The target was a putative Se/S carrier protein-like domain-containing protein from Bacillota.

Target sequence: MSSILAVFRSRAQTLDYVMRLKSNGINAAAVSTPREANVGCGLSAKIGTYDLARARNVLAYCNRSAFVGFFRVENNCGRTYVYPV

Starting antibody Fv, with its heavy chain (HC) and light chain (LC) each numbered sequentially: VH: QVQLVESGGGVVQPGRSLRLSCAASGFTFSDYFMHWVRQAPGKGLEWVAVIFLSPSLRYSVDSVKGRFTISRDNSKNTLFLQMNSLRAEDTAVYYCAKDDFLGDKSSSLDVWGQGTTVTVSS VL: QSVLTQPPSVSAAPGQKVTISCSGSSSLTDIDGFSWYQQLPGTAPKLLIYDDSKRASGIPDRFSGSKSGTSTTLGITGLQTGDEADYYCGTLNLSTLAFVFGGGTKLTVL

In silico complex, binder last:
Amino acid sequence: MSSILAVFRSRAQTLDYVMRLKSNGINAAAVSTPREANVGCGLSAKIGTYDLARARNVLAYCNRSAFVGFFRVENNCGRTYVYPV
Amino acid sequence: QVQLVESGGGVVQPGRSLRLSCAASGFTFSDYFMHWVRQAPGKGLEWVAVIFLSPSLRYSVDSVKGRFTISRDNSKNTLFLQMNSLRAEDTAVYYCAKDDFLGDKSSSLDVWGQGTTVTVSS
Amino acid sequence: QSVLTQPPSVSAAPGQKVTISCSGSSSLTDIDGFSWYQQLPGTAPKLLIYDDSKRASGIPDRFSGSKSGTSTTLGITGLQTGDEADYYCGTLNLSTLAFVFGGGTKLTVL
Repeated sequence: MSSILAVFRSRAQTLDYVMRLKSNGINAAAVSTPREANVGCGLSAKIGTYDLARARNVLAYCNRSAFVGFFRVENNCGRTYVYPV
Repeated sequence: QVQLVESGGGVVQPGRSLRLSCAASGFTFSDYFMHWVRQAPGKGLEWVAVIFLSPSLRYSVDSVKGRFTISRDNSKNTLFLQMNSLRAEDTAVYYCAKDDFLGDKSSSLDVWGQGTTVTVSS
Repeated sequence: QSVLTQPPSVSAAPGQKVTISCSGSSSLTDIDGFSWYQQLPGTAPKLLIYDDSKRASGIPDRFSGSKSGTSTTLGITGLQTGDEADYYCGTLNLSTLAFVFGGGTKLTVL
């Protein structure tokens, strides 16, 4: 299974973004950033892979001064893999 | 000195409306999430609503959805709660609270006002 | 039932230690750190503990917090009659973005 994380260096910007995603009908949650991502403030916005394009559009309306990037997270045979996208 | 002062409470009949205000001072109001929390007589604390950094982003407890609206005016350092279609069960002291969420801190309500009382009775 | 469960009351004598538990339900899966609040009779709540175990400014070190999974415990040592109050745990649900409180615990100092 895979998902997308939007990673920020700010907890407040992360939660603001999660709320804006939800207000746009996107199933999103705040989650602990996996250690494998090796960036951010420890809190990230989690979204489904099919929502990435909409999530990028929503980001344009947010404060993104602390935004790091979007990452794909894959869990395969008990291992977690994180890739920038 | 960080301070929050609520106003606008009173005694009203069921079905009526009230608008609560919370004047903030001593901190940069627009940098913080803000909350309303209420407490019915003899009962515990009940979270009511939060407003995020962007004034359009807000969320409230299910029991008040569609009836209560939290809002903020960052230019006047003021938080509001518009309370419509009031019911007897809305009778409570209403507190505004500042969410200390900057940096790596987890969400916590670090500053509270002294509260304003709303009584809904016939 | 509340997603954060606290005992309704606890009591202990002056000078003793008390702990107040706050247990999260199994449905409470993604939470921020725990905070604890003291409400003295007739007053607004005051923050005691944030980030599970950090004391708010001006809070004496006889107040402590700890976390285990979705549960948290407030400890108070050297009880004083002025500690008689209601105590609430709180946390942000990261999935819903709603803040939640426990039902509260009345501490009586006998």

All structures and effects on binding described here were computed, not measured.

The first step combined HC L57G + LC L94V. HC Leu57, in CDR-H2, had rested against target Asp16, Met19 and Arg20, and LC Leu94, in CDR-L3, against target Ala30 and Leu43. With these changes, the binder ranked far below the starting design in predicted binding. No reliable pose emerged. Lost nonpolar contact was a plausible cause, though neither change was isolated. The starting sequence remained the working design.

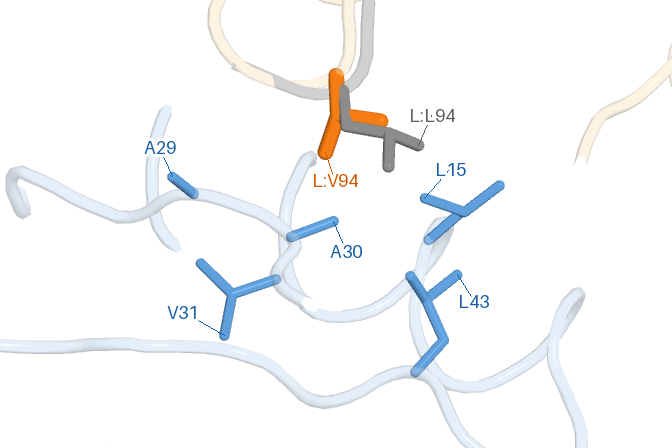
LC L94V overlaid on the earlier design's pose, with the old side chain in gray, the new one in orange, and target residues including Leu15, Ala30 and Leu43 in blue. The close-ups each come from a single predicted structure, whose polar contacts are dashed; the text goes by what most predictions agree on, which may be fewer bonds.

The next step was HC K105Y + LC L92D. HC Lys105, in CDR-H3, had made a backbone hydrogen bond to target Arg11, while LC Leu92 had only grazed target Leu15. Following these changes, the target was expected to be bound about as well as by the working design, which was kept. The pose shifted: LC Asp92 formed a salt bridge with target Arg11, HC Tyr105 scarcely reached that arginine, and HC Ser30, Asp31 and Leu53 engaged target Asn63. These gains may have been offset by losses, since LC Asp32 gave up its own bridge to target Arg11 and HC Phe101 came away from target Arg11 and Leu15.

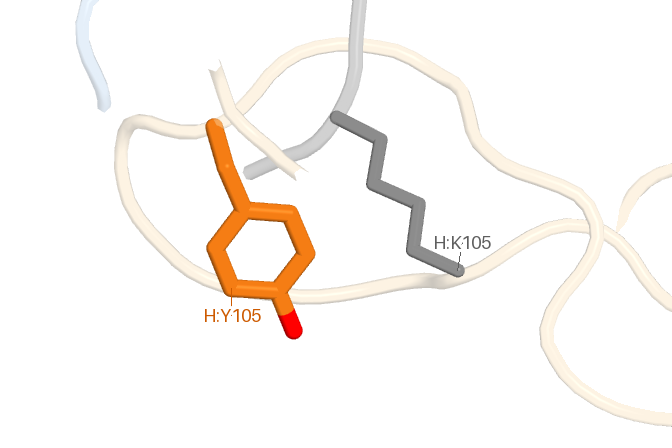
HC K105Y, with no target residue near enough to be drawn.

HC F33Y added a hydroxyl to a CDR-H1 ring that had lain against target Ala12 and Leu15. The variant was predicted to be less able to bind than the working design and was set aside. It could not be placed with confidence, but a polar group might have been costly to bury against these nonpolar helix residues.

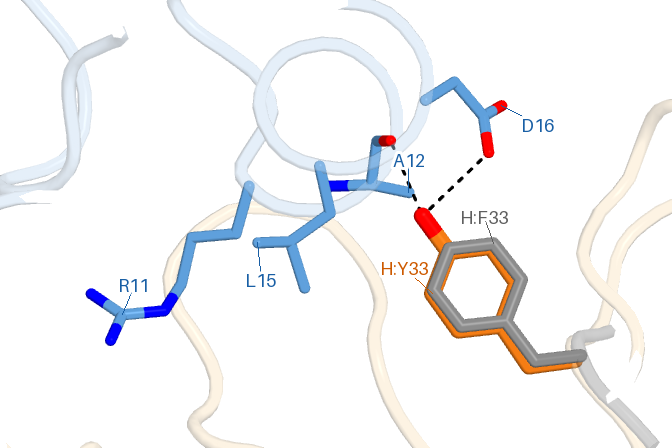
HC F33Y beside target Arg11, Ala12, Leu15 and Asp16.

HC S54R replaced a CDR-H2 serine that had hydrogen-bonded to target Asp16 and Arg20. With the working design as reference, computed binding was worse, and the change was dropped. The model gave no dependable pose. Arginine may have been too long for the site, and its positive charge may have been repelled by target Arg20.

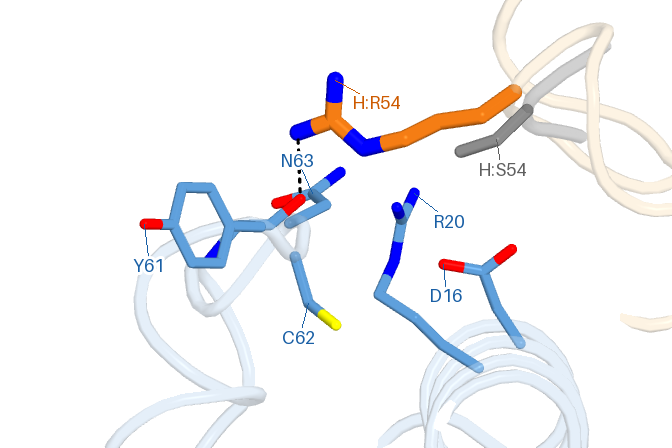
HC S54R with nearby target residues, including Asp16, Arg20 and Asn63.

HC F52N exchanged a CDR-H2 ring that had covered target Leu15, Asp16 and Met19 for a small amide. Against the working design, it was predicted to give a poorer binder and was not kept. Its contacts were uncertain, but polar asparagine was probably a poor partner for the target's leucine and methionine.

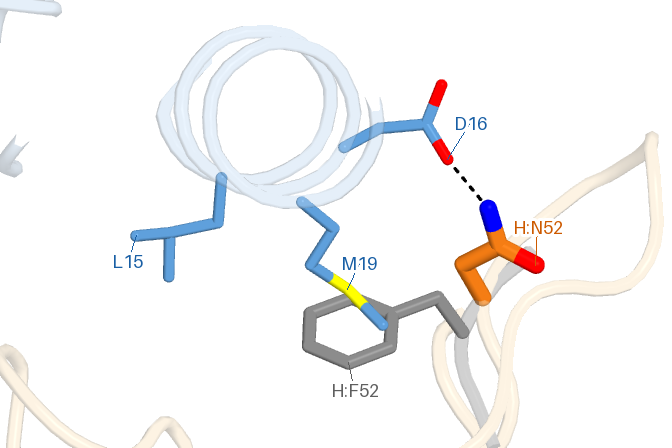
HC F52N beside target Leu15, Asp16 and Met19.

The following step paired HC G103E + LC L94G. HC Gly103 had lightly touched target Arg11, and LC Leu94 had contacted target Ala30 and Leu43. With this pair, the binder ranked alongside the working design in predicted binding and did not replace it. HC Glu103 settled against target Ser10, and LC Gly94 made a main-chain hydrogen bond with target Ala30. LC Leu92 and Leu97 gained contact with target Leu15 and Lys22, respectively. However, HC Leu53 and Ser54 lost their hydrogen bonds to the target helix, which perhaps cancelled the benefit.

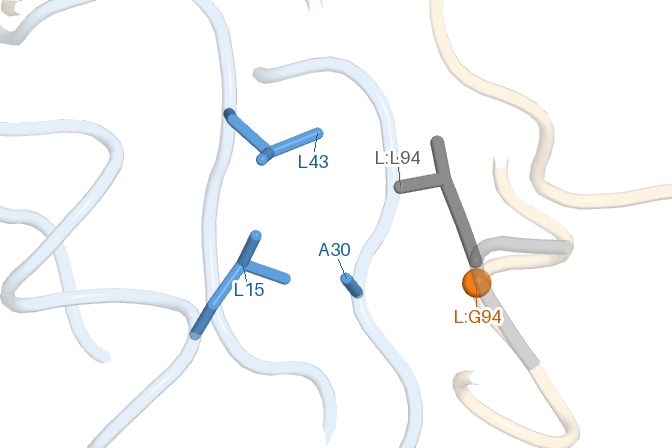
LC L94G beside target Leu15, Ala30 and Leu43.

HC F33V put a short, branched side chain where the ring had met target Ala12 and Leu15. After this change, the target was expected to be bound less well than by the working design, which stood. No trustworthy pose was obtained. Valine, although nonpolar, presumably could not fill the space the ring had occupied.

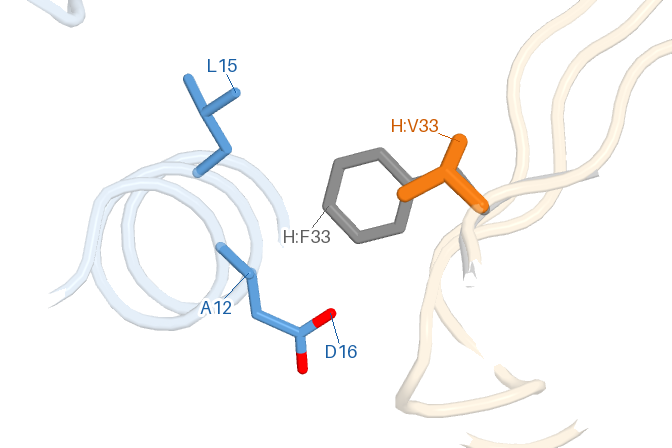
HC F33V overlaid on the earlier design's pose, with target Ala12, Leu15 and Asp16.

HC F33Y + HC L57Y introduced tyrosine at the contact with target Ala12 and Leu15 and at the contact with target Asp16, Met19 and Arg20. The variant was modelled as less able to bind than the working design and was discarded. Its pose was unresolved. Because HC F33Y had been unfavorable alone, the result said little about tyrosine at HC position 57.

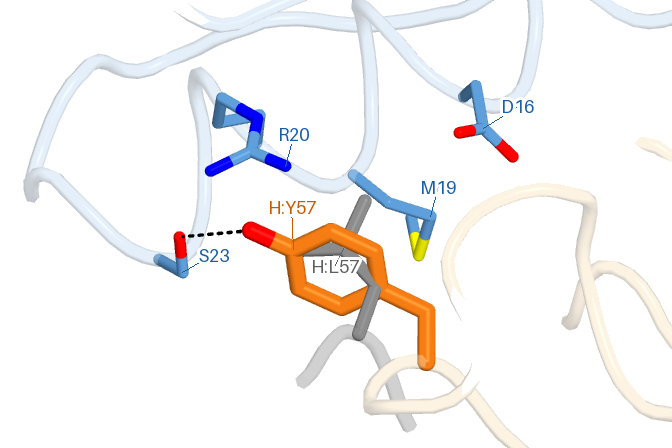
HC L57Y beside target Asp16, Met19, Arg20 and Ser23.

LC S95G removed the side chain of a CDR-L3 serine that had made a backbone hydrogen bond to target Lys22. Computed binding was about equivalent to that of the working design, which was retained. LC Gly95 only brushed target Lys22, suggesting that the bond had contributed little.

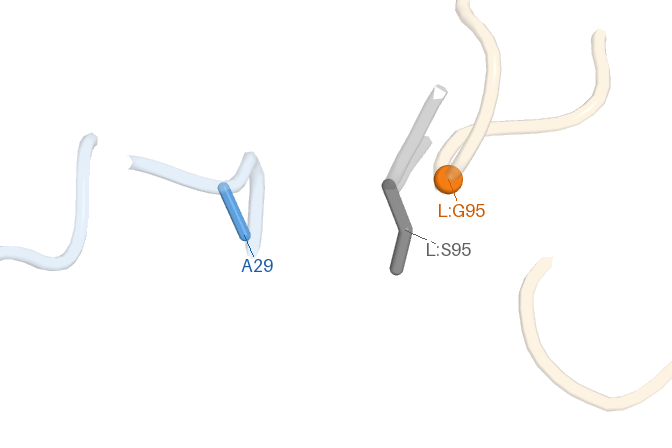
LC S95G beside target Ala29.

HC F33W enlarged the ring that had sat against target Ala12 and Leu15. Relative to the working design, it was predicted to make a poorer binder and was rejected. There was no reliable pose to inspect, but tryptophan may have been too bulky. Together with tyrosine and valine, it pointed to a site closely matched to phenylalanine in size and polarity.

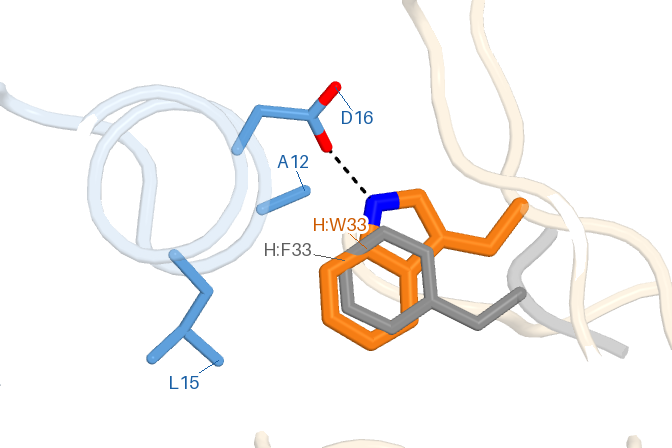
HC F33W beside target Ala12, Leu15 and Asp16.

HC Y59W altered a CDR-H2 tyrosine that had made only marginal contact with target Met19. With tryptophan there, the binder ranked about level with the working design in predicted binding, and the change was not carried forward. The larger ring did lie against target Met19, but this extra contact apparently brought no net advantage.

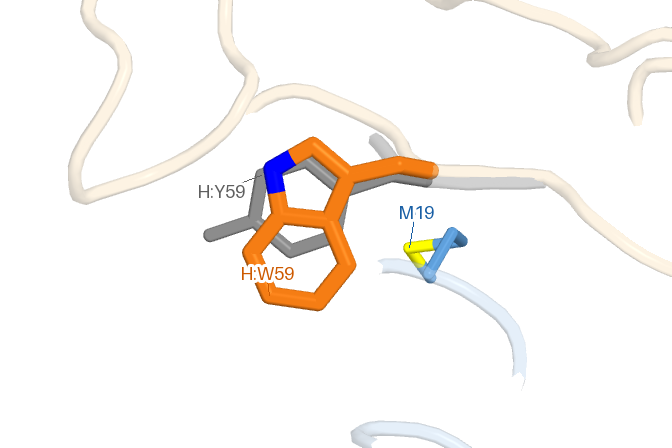
HC Y59W beside target Met19.

HC G103S + HC D104R changed adjacent CDR-H3 residues that had each just reached target Arg11. Following this step, the target was expected to be bound more weakly than by the working design, which stayed in place. The variant had no well-defined pose. Replacing a negative charge with a positive one near target Arg11 might have caused repulsion, although the two changes were not separated.

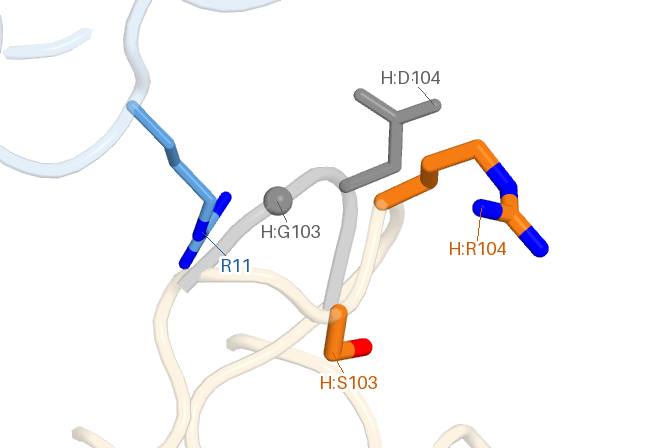
HC G103S + HC D104R beside target Arg11.

HC F52W placed a larger ring where phenylalanine had contacted target Leu15, Asp16 and Met19. This variant was predicted to be far less able to bind than the working design and was dropped. No pose could be assigned with confidence. Crowding against the target helix was a likely explanation.

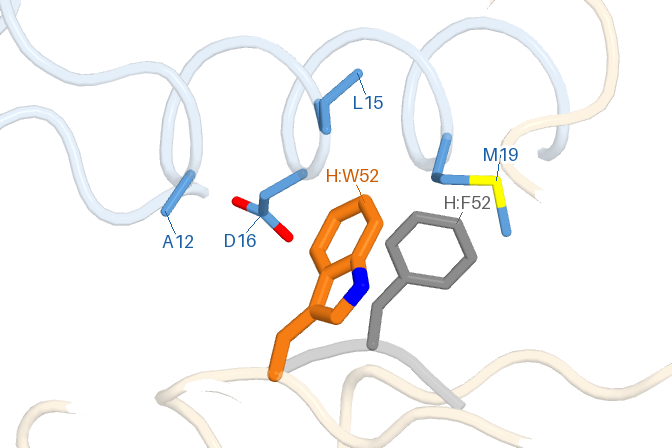
HC F52W beside target Ala12, Leu15, Asp16 and Met19.

HC L57D substituted a carboxylate for the leucine that had lain across target Asp16, Met19 and Arg20. Compared with the working design, computed binding was far worse, and the change was not kept. The new contacts were unresolved. Aspartate probably sacrificed nonpolar contact with target Met19 and brought a like charge close to target Asp16, costs that the nearby arginine evidently did not offset.

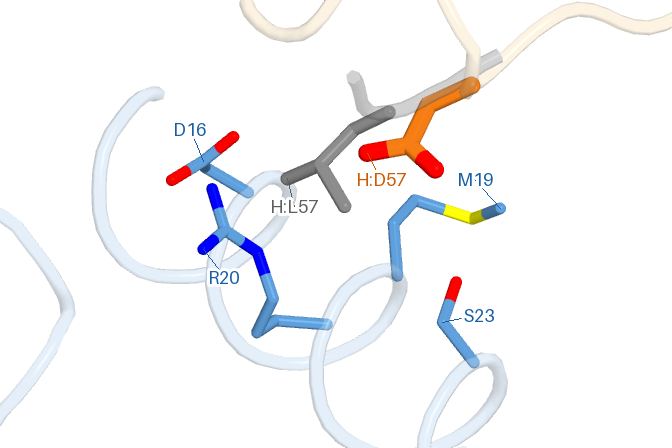
HC L57D beside target Asp16, Met19, Arg20 and Ser23.

LC L97E substituted a carboxylate for a CDR-L3 leucine that had rested on target Val18 and Met19. Against the working design, it was predicted to give a far better binder, and it became the new working design. LC Glu97 kept the contact with target Met19, which HC Tyr59 now also met. HC Asp31 hydrogen-bonded to target Asn63, and HC Leu53 lay against the same residue. Meanwhile, HC Lys105 lost its backbone bond to target Arg11, and LC Leu94 left target Leu43. Attraction to nearby target Lys22 might have helped, but no salt bridge was seen, and the local contacts did not explain so large a gain.

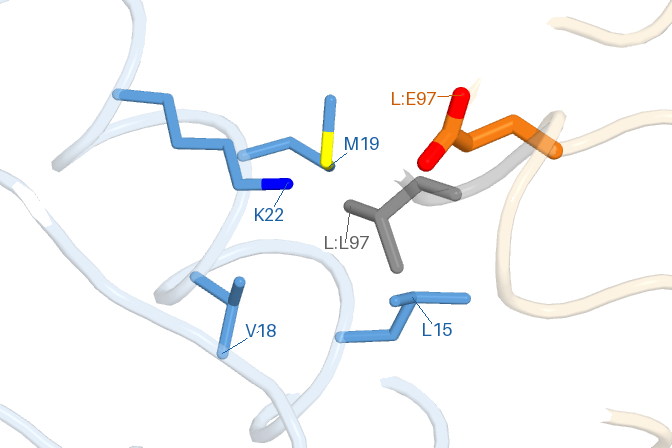
LC L97E beside target Leu15, Val18, Met19 and Lys22.

On that background, the next step was HC L102Y + LC E97A. HC Leu102, in CDR-H3, had skimmed target Ser10 and Ala12, and LC Glu97 had contacted target Met19. With these changes, the binder ranked above the working design in predicted binding, and both were carried forward. HC Tyr102 only grazed target Ser10, as LC Ala97 did target Met19. LC Leu94 returned to target Leu43, and LC Ser95 made a backbone hydrogen bond to target Lys22. CDR-L3 may have been better seated, but neither change could be credited alone. A negative charge at LC position 97 was evidently not required.

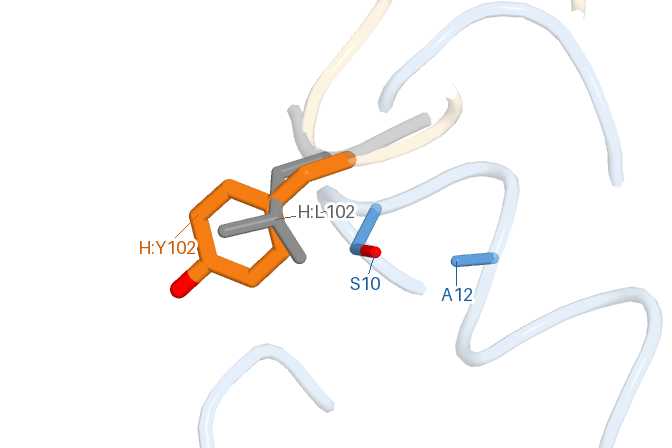
HC L102Y beside target Ser10 and Ala12.

HC F52L placed an aliphatic side chain where the ring had contacted target Leu15, Asp16 and Met19. Following this change, the target was expected to be bound better than by the working design, and the variant was adopted. HC Leu52 stayed against target Asp16 and Met19, while both it and LC Leu94 lost their contact with target Leu15. These losses did not explain the gain. Taken with the earlier asparagine and tryptophan variants, the result suggested a preference for a nonpolar side chain of moderate size.

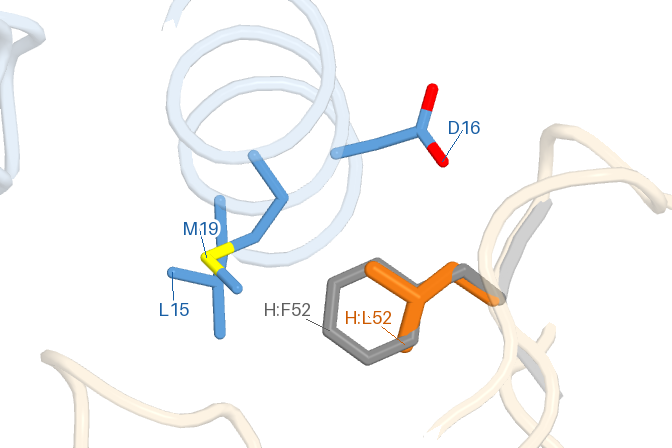
HC F52L beside target Leu15, Asp16 and Met19.

The best design overall carried HC F52L + HC L102Y + LC L97A. It ranked far above the starting design in predicted binding, and its interface was modelled with confidence.

Final sequence: VH: QVQLVESGGGVVQPGRSLRLSCAASGFTFSDYFMHWVRQAPGKGLEWVAVILLSPSLRYSVDSVKGRFTISRDNSKNTLFLQMNSLRAEDTAVYYCAKDDFYGDKSSSLDVWGQGTTVTVSS VL: QSVLTQPPSVSAAPGQKVTISCSGSSSLTDIDGFSWYQQLPGTAPKLLIYDDSKRASGIPDRFSGSKSGTSTTLGITGLQTGDEADYYCGTLNLSTAAFVFGGGTKLTVL

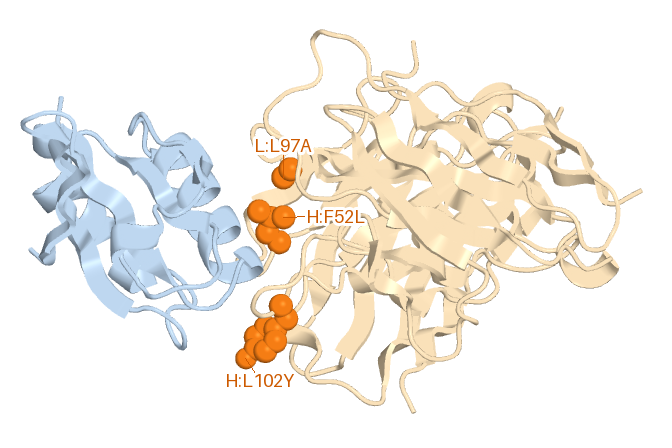
The whole final complex, with the target in pale blue, the binder in pale orange, and the side chains that differ from the start as orange spheres.

Overall, the predictions favored a binder that covered the target helix from Arg11 to Lys22 with closely fitted nonpolar side chains. HC Phe33 and Phe101 lay on target Ala12 and Leu15, while HC Leu52, Leu57 and Tyr59 gathered around target Met19. HC Leu53 spanned the helix and target Asn63, and LC Leu94 reached target Leu43. The target's charged residues were met by polar partners: the small HC Ser54 hydrogen-bonded to target Asp16 and Arg20, and the LC Asp32 carboxylate and HC Gly103 backbone held target Arg11.

Among the side chains compared, the predictions preferred phenylalanine at HC position 33 and leucine at HC positions 52 and 57. At LC position 97 they favored glutamate over leucine, and alanine paired with HC Tyr102 more still. They weighed against tyrosine, valine or tryptophan at HC position 33, asparagine or tryptophan at 52, arginine at 54 and aspartate at 57, and, less certainly, against a positive charge at HC position 104 beside target Arg11.